The target is a bacterial VOC family protein with the sequence: MIINFEPGETNILCTRLDKSLHFYRDILNFQFVEEEEGAVRLKCGDGYYLLLPFAQSQSSADGYLSVATFSIDLLVNDLEAVVSYFKENDVVFAEDWEAGKPNFVIRDPDGLFIEVVGKGSSSA

The starting nanobody, numbered sequentially along its chain, is: QVQLQESGGGLVQPGGSLRLSCAASGSISDDAAMGWYRQTPGNQRELVATILRAGVAKYADSLKGRFTISRENAENTVYLQMNSLKPEDTAIYYCKYSYWDTPEERLDYWGQGTQVTVSS

In silico complex, binder last:
Amino acid sequence: MIINFEPGETNILCTRLDKSLHFYRDILNFQFVEEEEGAVRLKCGDGYYLLLPFAQSQSSADGYLSVATFSIDLLVNDLEAVVSYFKENDVVFAEDWEAGKPNFVIRDPDGLFIEVVGKGSSSA
Amino acid sequence: QVQLQESGGGLVQPGGSLRLSCAASGSISDDAAMGWYRQTPGNQRELVATILRAGVAKYADSLKGRFTISRENAENTVYLQMNSLKPEDTAIYYCKYSYWDTPEERLDYWGQGTQVTVSS
């Protein structure tokens, strides 16, 4: 028996919707799609992302959002330009970029790791 | 628990205006969506408008341009300004308060409804 799955949207869990919306829509330029019952759907390329704030995120001992088990990769054409842009917008770097490296890592408002990878920066 | 208190309904002539309000109290969530749905006899409730604390609003397509939703976050109160009212707008208007308690459980709270009647 073979069971086939299709990808759905990715949920980005957050503690404060206004901060996450600013980060993803206004800084990362994800496209606003719609509001859905207190969550916000965004699009980046062909990918759909749901910013989902939840009340227990602020009352838990940070167990739910404190362990990084998943990360998001974003591809860009010009890493140097993006590094300058992120620094101007006070984006938090988890792993700083050094010239010549093919990537760097930033954190969203709740600490989710986002790897930023240059297109064609690999040896291919 | 969230309690919702609606006001502002009533009888109005075609072309007139009404302003609905809905105040939420109790266990308030900072990221709740608030808004209005309406219902006519024999039909399901339909979206009128919703608004997030950050000001992001959504309207039913058929109502764009005539209705404006706004929100006073300090008082947890949402308002619906209804202009250019038509007999078709006659319905019971329900306030809705909605938030995610956990990523798996959304909680929805409804007001008792307020009647809006647009006489021809």

The site includes a target stretch from F32 to G38, rich in glutamates, and a neighboring surface formed by L17 and L52 through Q56. The binder's CDR2 lies along the acidic stretch, its Y37 and K96 meet target E37, and CDR3 runs beside target F54, A55 and Q56. All structures and outcomes here are computed, and no affinity has been measured. Each candidate is compared with the parent sequence, the best design up to that point, and mutations always refer to the binder.

Combining L52->I, K58->M, D101->E and T102->L sharply decreases predicted affinity. No reliable complex emerges, so the cause is uncertain, although methionine cannot keep K58's salt bridge to target E34.

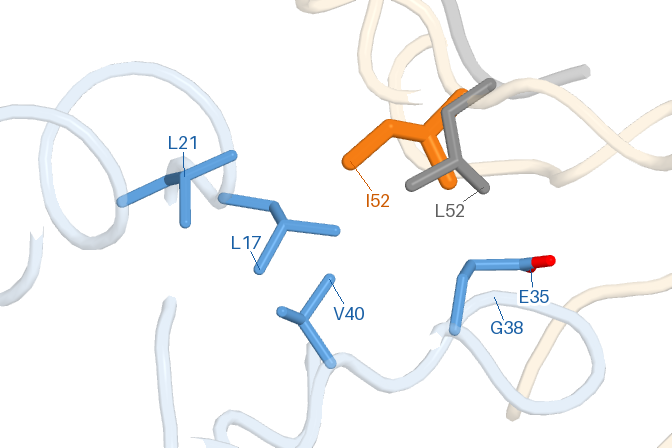
L52->I near target L17, E35 and G38, with the old side chain gray, the new one orange and target residues blue. The close-ups each come from a single predicted structure, whose polar contacts are dashed; a bond that most other predictions lack is treated as absent in the text.

A33->S, L52->Y, K58->I and P103->R together are predicted to weaken binding greatly. The candidate cannot be placed confidently. Arginine may suit P103's hydrophobic neighbors, target L13, F54 and Y64, poorly, but its effect is not isolated.

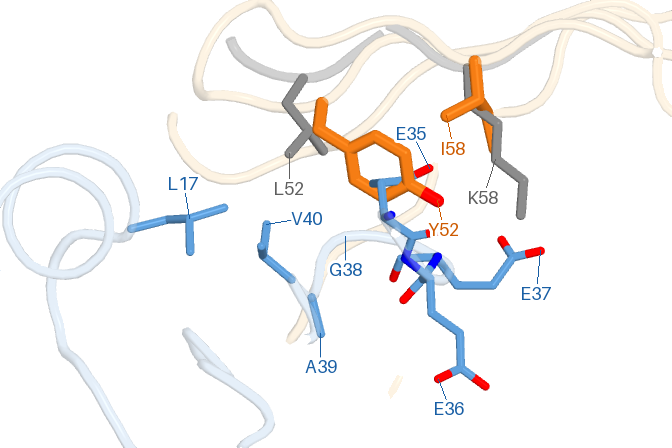
L52->Y and K58->I, overlaid on the parent's pose, near target L17 and E35 through V40.

With S29->Y in CDR1, predicted affinity increases. Serine has no stable contact, whereas tyrosine rests against target F54, A55 and Q58 and hydrogen-bonds to the F54 backbone. The longer side chain apparently reaches unused surface, and this candidate becomes the parent sequence.

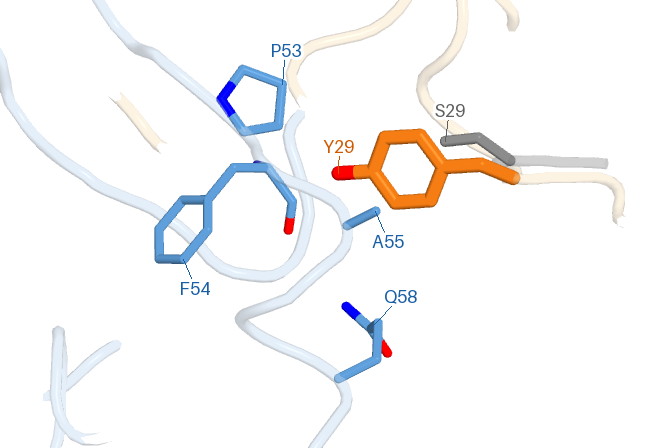
S29->Y beside target P53, F54, A55 and Q58.

V56->I in CDR2 leaves predicted affinity essentially unchanged. Valine touches target F32 and E35, while isoleucine keeps only F32, so the extra carbon brings no evident benefit. The parent is retained.

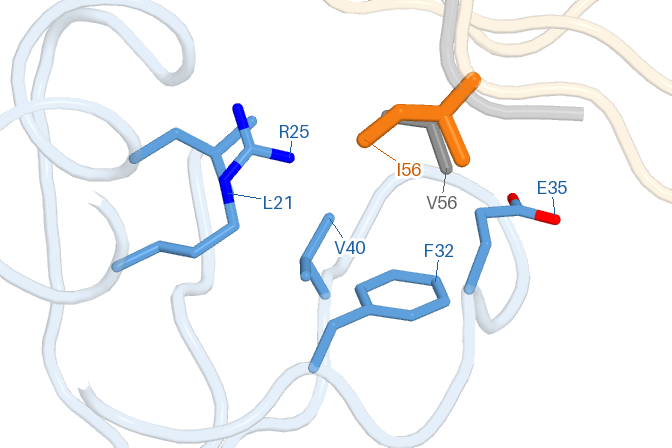
V56->I near target L21, F32 and E35.

D31->Y in CDR1 is predicted to weaken binding. The aspartate's hydrogen bond to the target L17 backbone disappears. The tyrosine keeps contact with target L17 and P53, adds F54 and bonds to the A55 backbone, while binder Y29 loses its hold on F54. The two tyrosines may be competing for one surface.

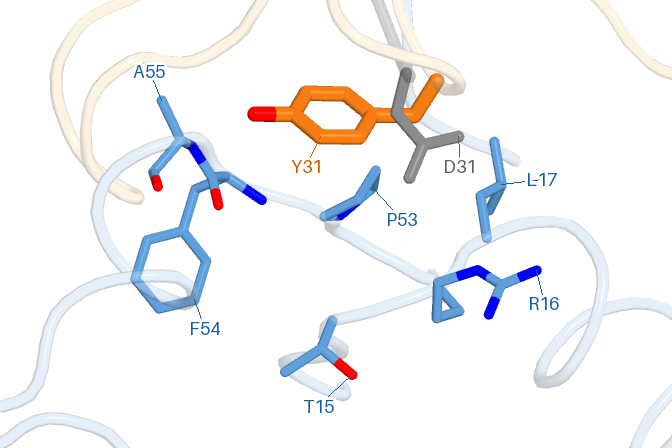
D31->Y near target L17, P53, F54 and A55.

D31->Y together with R53->L, G55->E and W100->Y increases predicted affinity. Here Y31 lies against target R16, L17 and P53 and hydrogen-bonds to D18, leaving F54 to binder Y29. Two CDR2 positions join the interface: L53 contacts target L17 and D18, and E55 forms a salt bridge with target R25. Y100 loses tryptophan's hydrogen bond to the target E37 backbone, but keeps the contacts with target L52, F54 and A55 and adds G38. No single mutation can be credited, and all four pass into the new parent sequence.

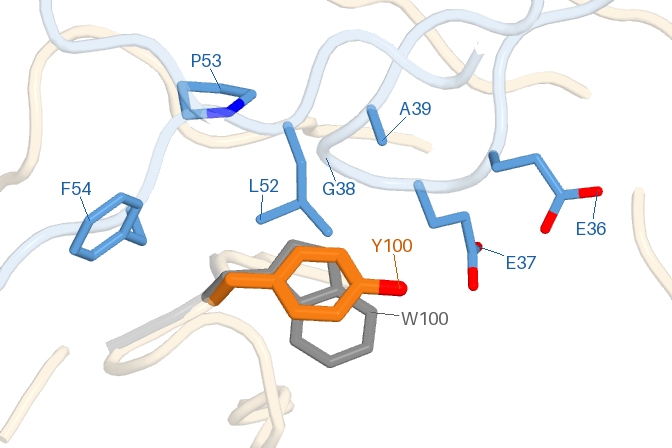
W100->Y among target E37, G38, L52 and F54.

Predicted affinity decreases steeply with Y31->S, L53->F, S98->P and R106->K. The binding geometry is unresolved. Serine is probably too short to replace Y31 across target R16, L17 and P53, and proline may distort CDR3.

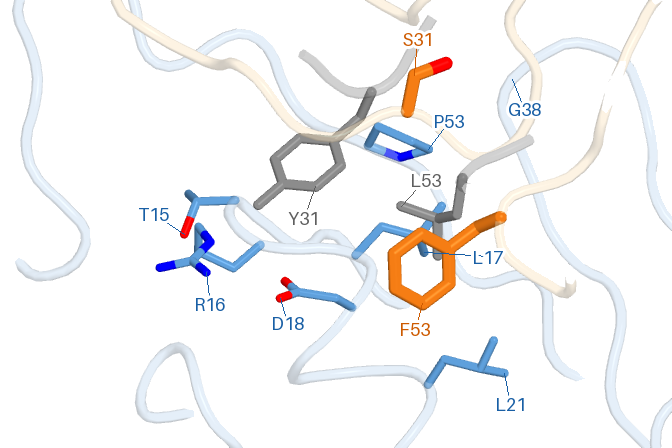
Y31->S and L53->F near target R16, L17, D18 and P53.

A candidate carrying Y29->F, E55->R, Y99->T and Y100->D is predicted to bind far more weakly, and its placement is unreliable. Plausible causes include losing the Y29 hydroxyl, putting a positive charge opposite target R25, and setting aspartate against hydrophobic target L52 and F54.

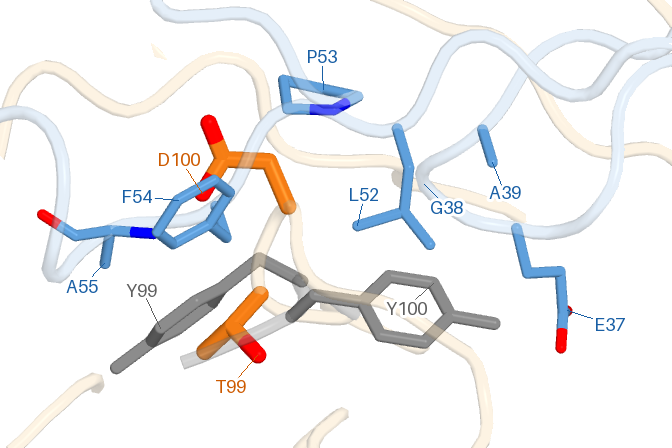
Y100->D and Y99->T, overlaid on the parent's pose, near target E37, L52, F54 and A55.

On the current parent, V56->I makes little difference to predicted affinity. Isoleucine keeps target F32 and E35 and reaches L21, but binder D108 comes close to the like-charged target E37, which may offset any gain. Valine stays.

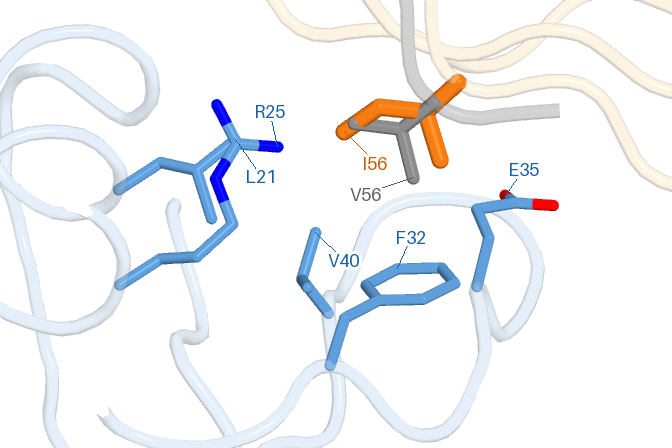
V56->I beside target L21, F32 and E35.

Predicted affinity holds steady with E105->Q, which is not adopted. Neither residue makes a lasting target contact, so the charge at this CDR3 position seems to matter little.

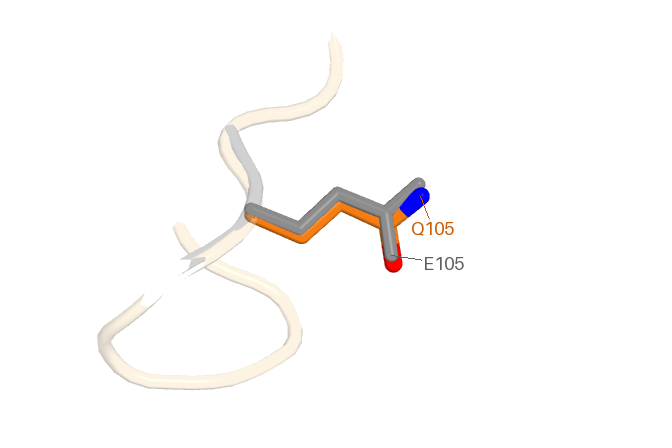
E105->Q, with no target residue close enough to be drawn.

L52->F in CDR2 is predicted to weaken binding substantially. Phenylalanine retains leucine's contacts with target L17, E35, G38 and A39, adds V40, and bonds through its backbone to E35. However, binder T50 loses its hydrogen bond to target E35, and binder L53 leaves target D18. The ring may be too bulky for this spot, despite touching more of the target.

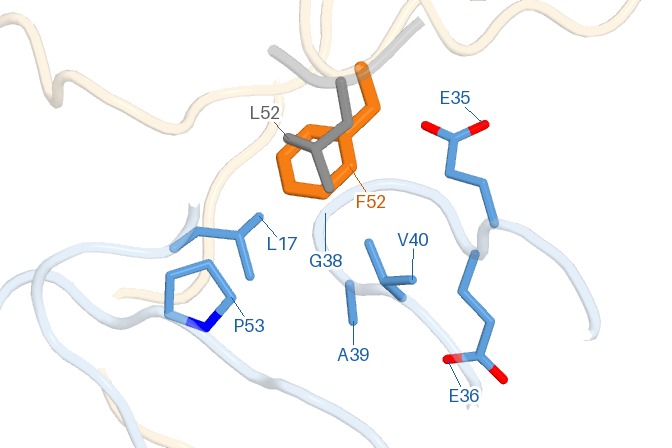
L52->F among target L17, E35, G38, A39 and V40.

Grouping L52->F with L53->P, K96->G and Y100->N produces a large decrease in predicted affinity and no dependable model. L52->F is unfavorable even alone, and glycine also removes K96's salt bridge to target E37.

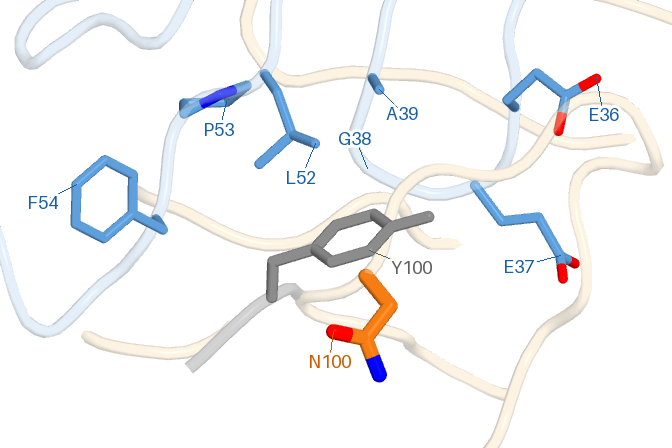
Y100->N, overlaid on the parent's pose, near target G38, L52 and F54.

For Y29->V, Y31->L, Y100->F and D101->V, predicted affinity decreases heavily. The arrangement on the target is uncertain, but all four new side chains are nonpolar and cannot supply the parent's side-chain hydrogen bonds to target F54, D18 and Q56.

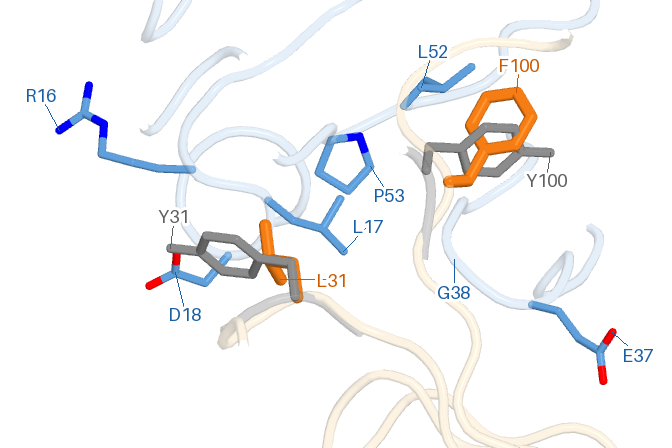
Y100->F and Y31->L, overlaid on the parent's pose, near target L17, D18, G38 and L52.

Y31->I, T50->H, L53->K and P103->L are jointly predicted to weaken binding severely. Without a trustworthy structure the effects cannot be separated, though the mutations alter both the cover over target L17 and the residue bonded to target E35.

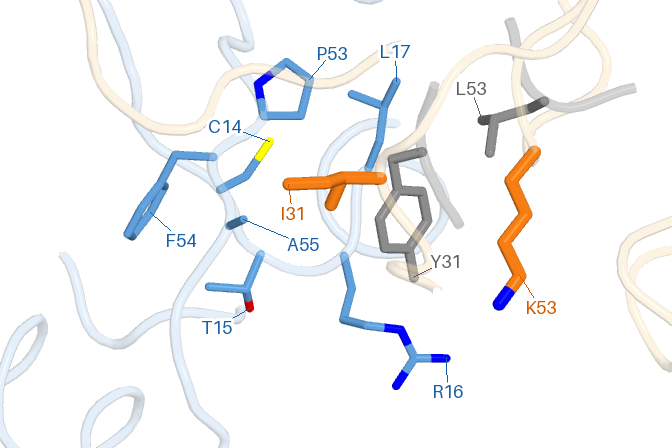
Y31->I and L53->K near target R16, L17 and P53.

E104->Y in CDR3 has no appreciable effect on predicted affinity, and the parent stands. Glutamate only grazes target Y64 and tyrosine only grazes target N11, suggesting a position at the rim of the interface.

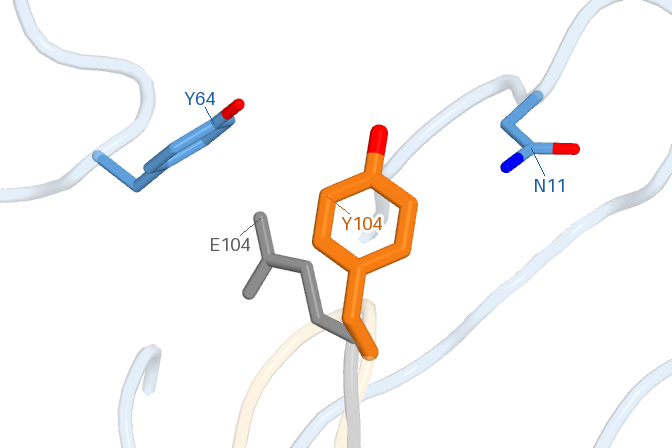
E104->Y near target N11 and Y64.

Predicted affinity decreases with D101->Q. The CDR3 aspartate lies against target Q56 and hydrogen-bonds to it, while its backbone pairs with that of target A55 and Q56. Glutamine loses these bonds and merely brushes target F54 and A55, so the short acidic side chain probably helps seat the loop.

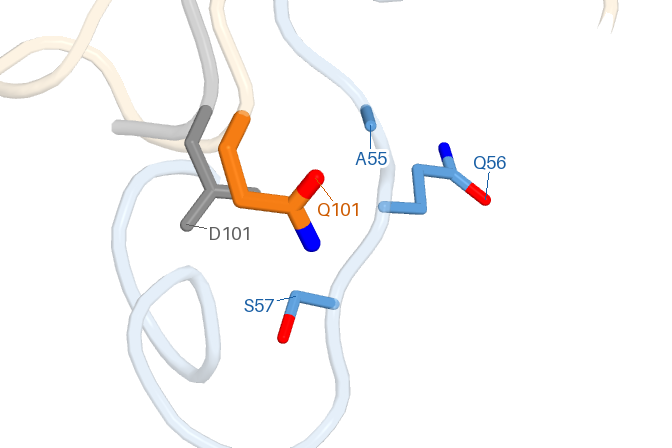
D101->Q beside target A55, Q56 and S57.

K58->P in CDR2 leaves predicted affinity about the same and is not carried forward. The salt bridges from binder K58 to target E34 and binder E55 to target R25 both vanish, while the backbones of binder L52 and L53 bond to target E35, perhaps compensating. The T50 and L53 contacts lost with L52->F are lost here too, so their loss alone is unlikely to explain that result.

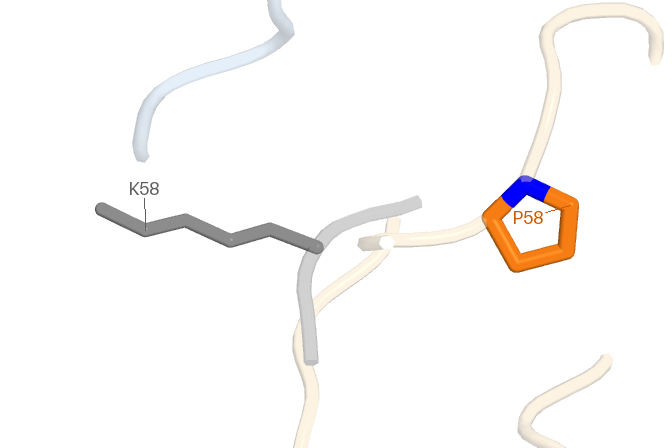
K58->P, with the old binder overlaid on the new pose and no target residue close enough to be drawn.

Y29->W, T50->I, L53->S and D101->G in combination are predicted to weaken binding drastically. No convincing complex is obtained. Removing D101 is a plausible contributor given the glutamine result, but the other mutations also replace residues that contact the target.

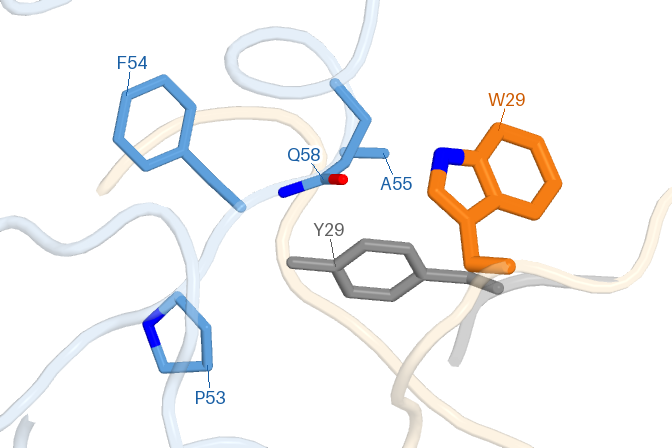
Y29->W, overlaid on the parent's pose, near target P53, F54, A55 and Q58.

The best design carries S29->Y, D31->Y, R53->L, G55->E and W100->Y. Its predicted affinity is far higher than that of the starting nanobody, although its interface is modelled with only moderate confidence. Its sequence is: QVQLQESGGGLVQPGGSLRLSCAASGSIYDYAAMGWYRQTPGNQRELVATILLAEVAKYADSLKGRFTISRENAENTVYLQMNSLKPEDTAIYYCKYSYYDTPEERLDYWGQGTQVTVSS

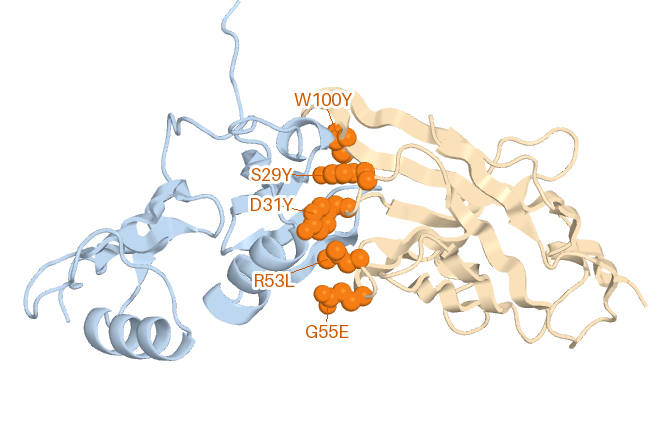
The final complex, with the target pale blue, the binder pale orange and the side chains that differ from the start as orange spheres.

Against this target, the predictions favor tyrosine at binder position 29, covering target P53 through A55 and bonding to the F54 backbone. They prefer leucine to phenylalanine at binder 52, beside target G38, and aspartate to glutamine at binder 101, beside target Q56. These preferences rest on single mutations. Binder Y31, L53, E55 and Y100 are supported only as a set, and Y31 without the others is unfavorable.

The best model also meets target E35 and E37 with polar or positive side chains at binder T50, Y37, K96 and R106, and places binder P103 against hydrophobic target L13, F54 and Y64, though none of these is tested alone. Binder positions 56, 58, 104 and 105 tolerate the single substitutions tried, and the salt bridges to target E34 and R25 appear replaceable. The predictions argue against aromatic bulk at binder 52, crowding Y29 away from target F54, disturbing the backbone pairing at binder 101, and replacing several established contacts at once.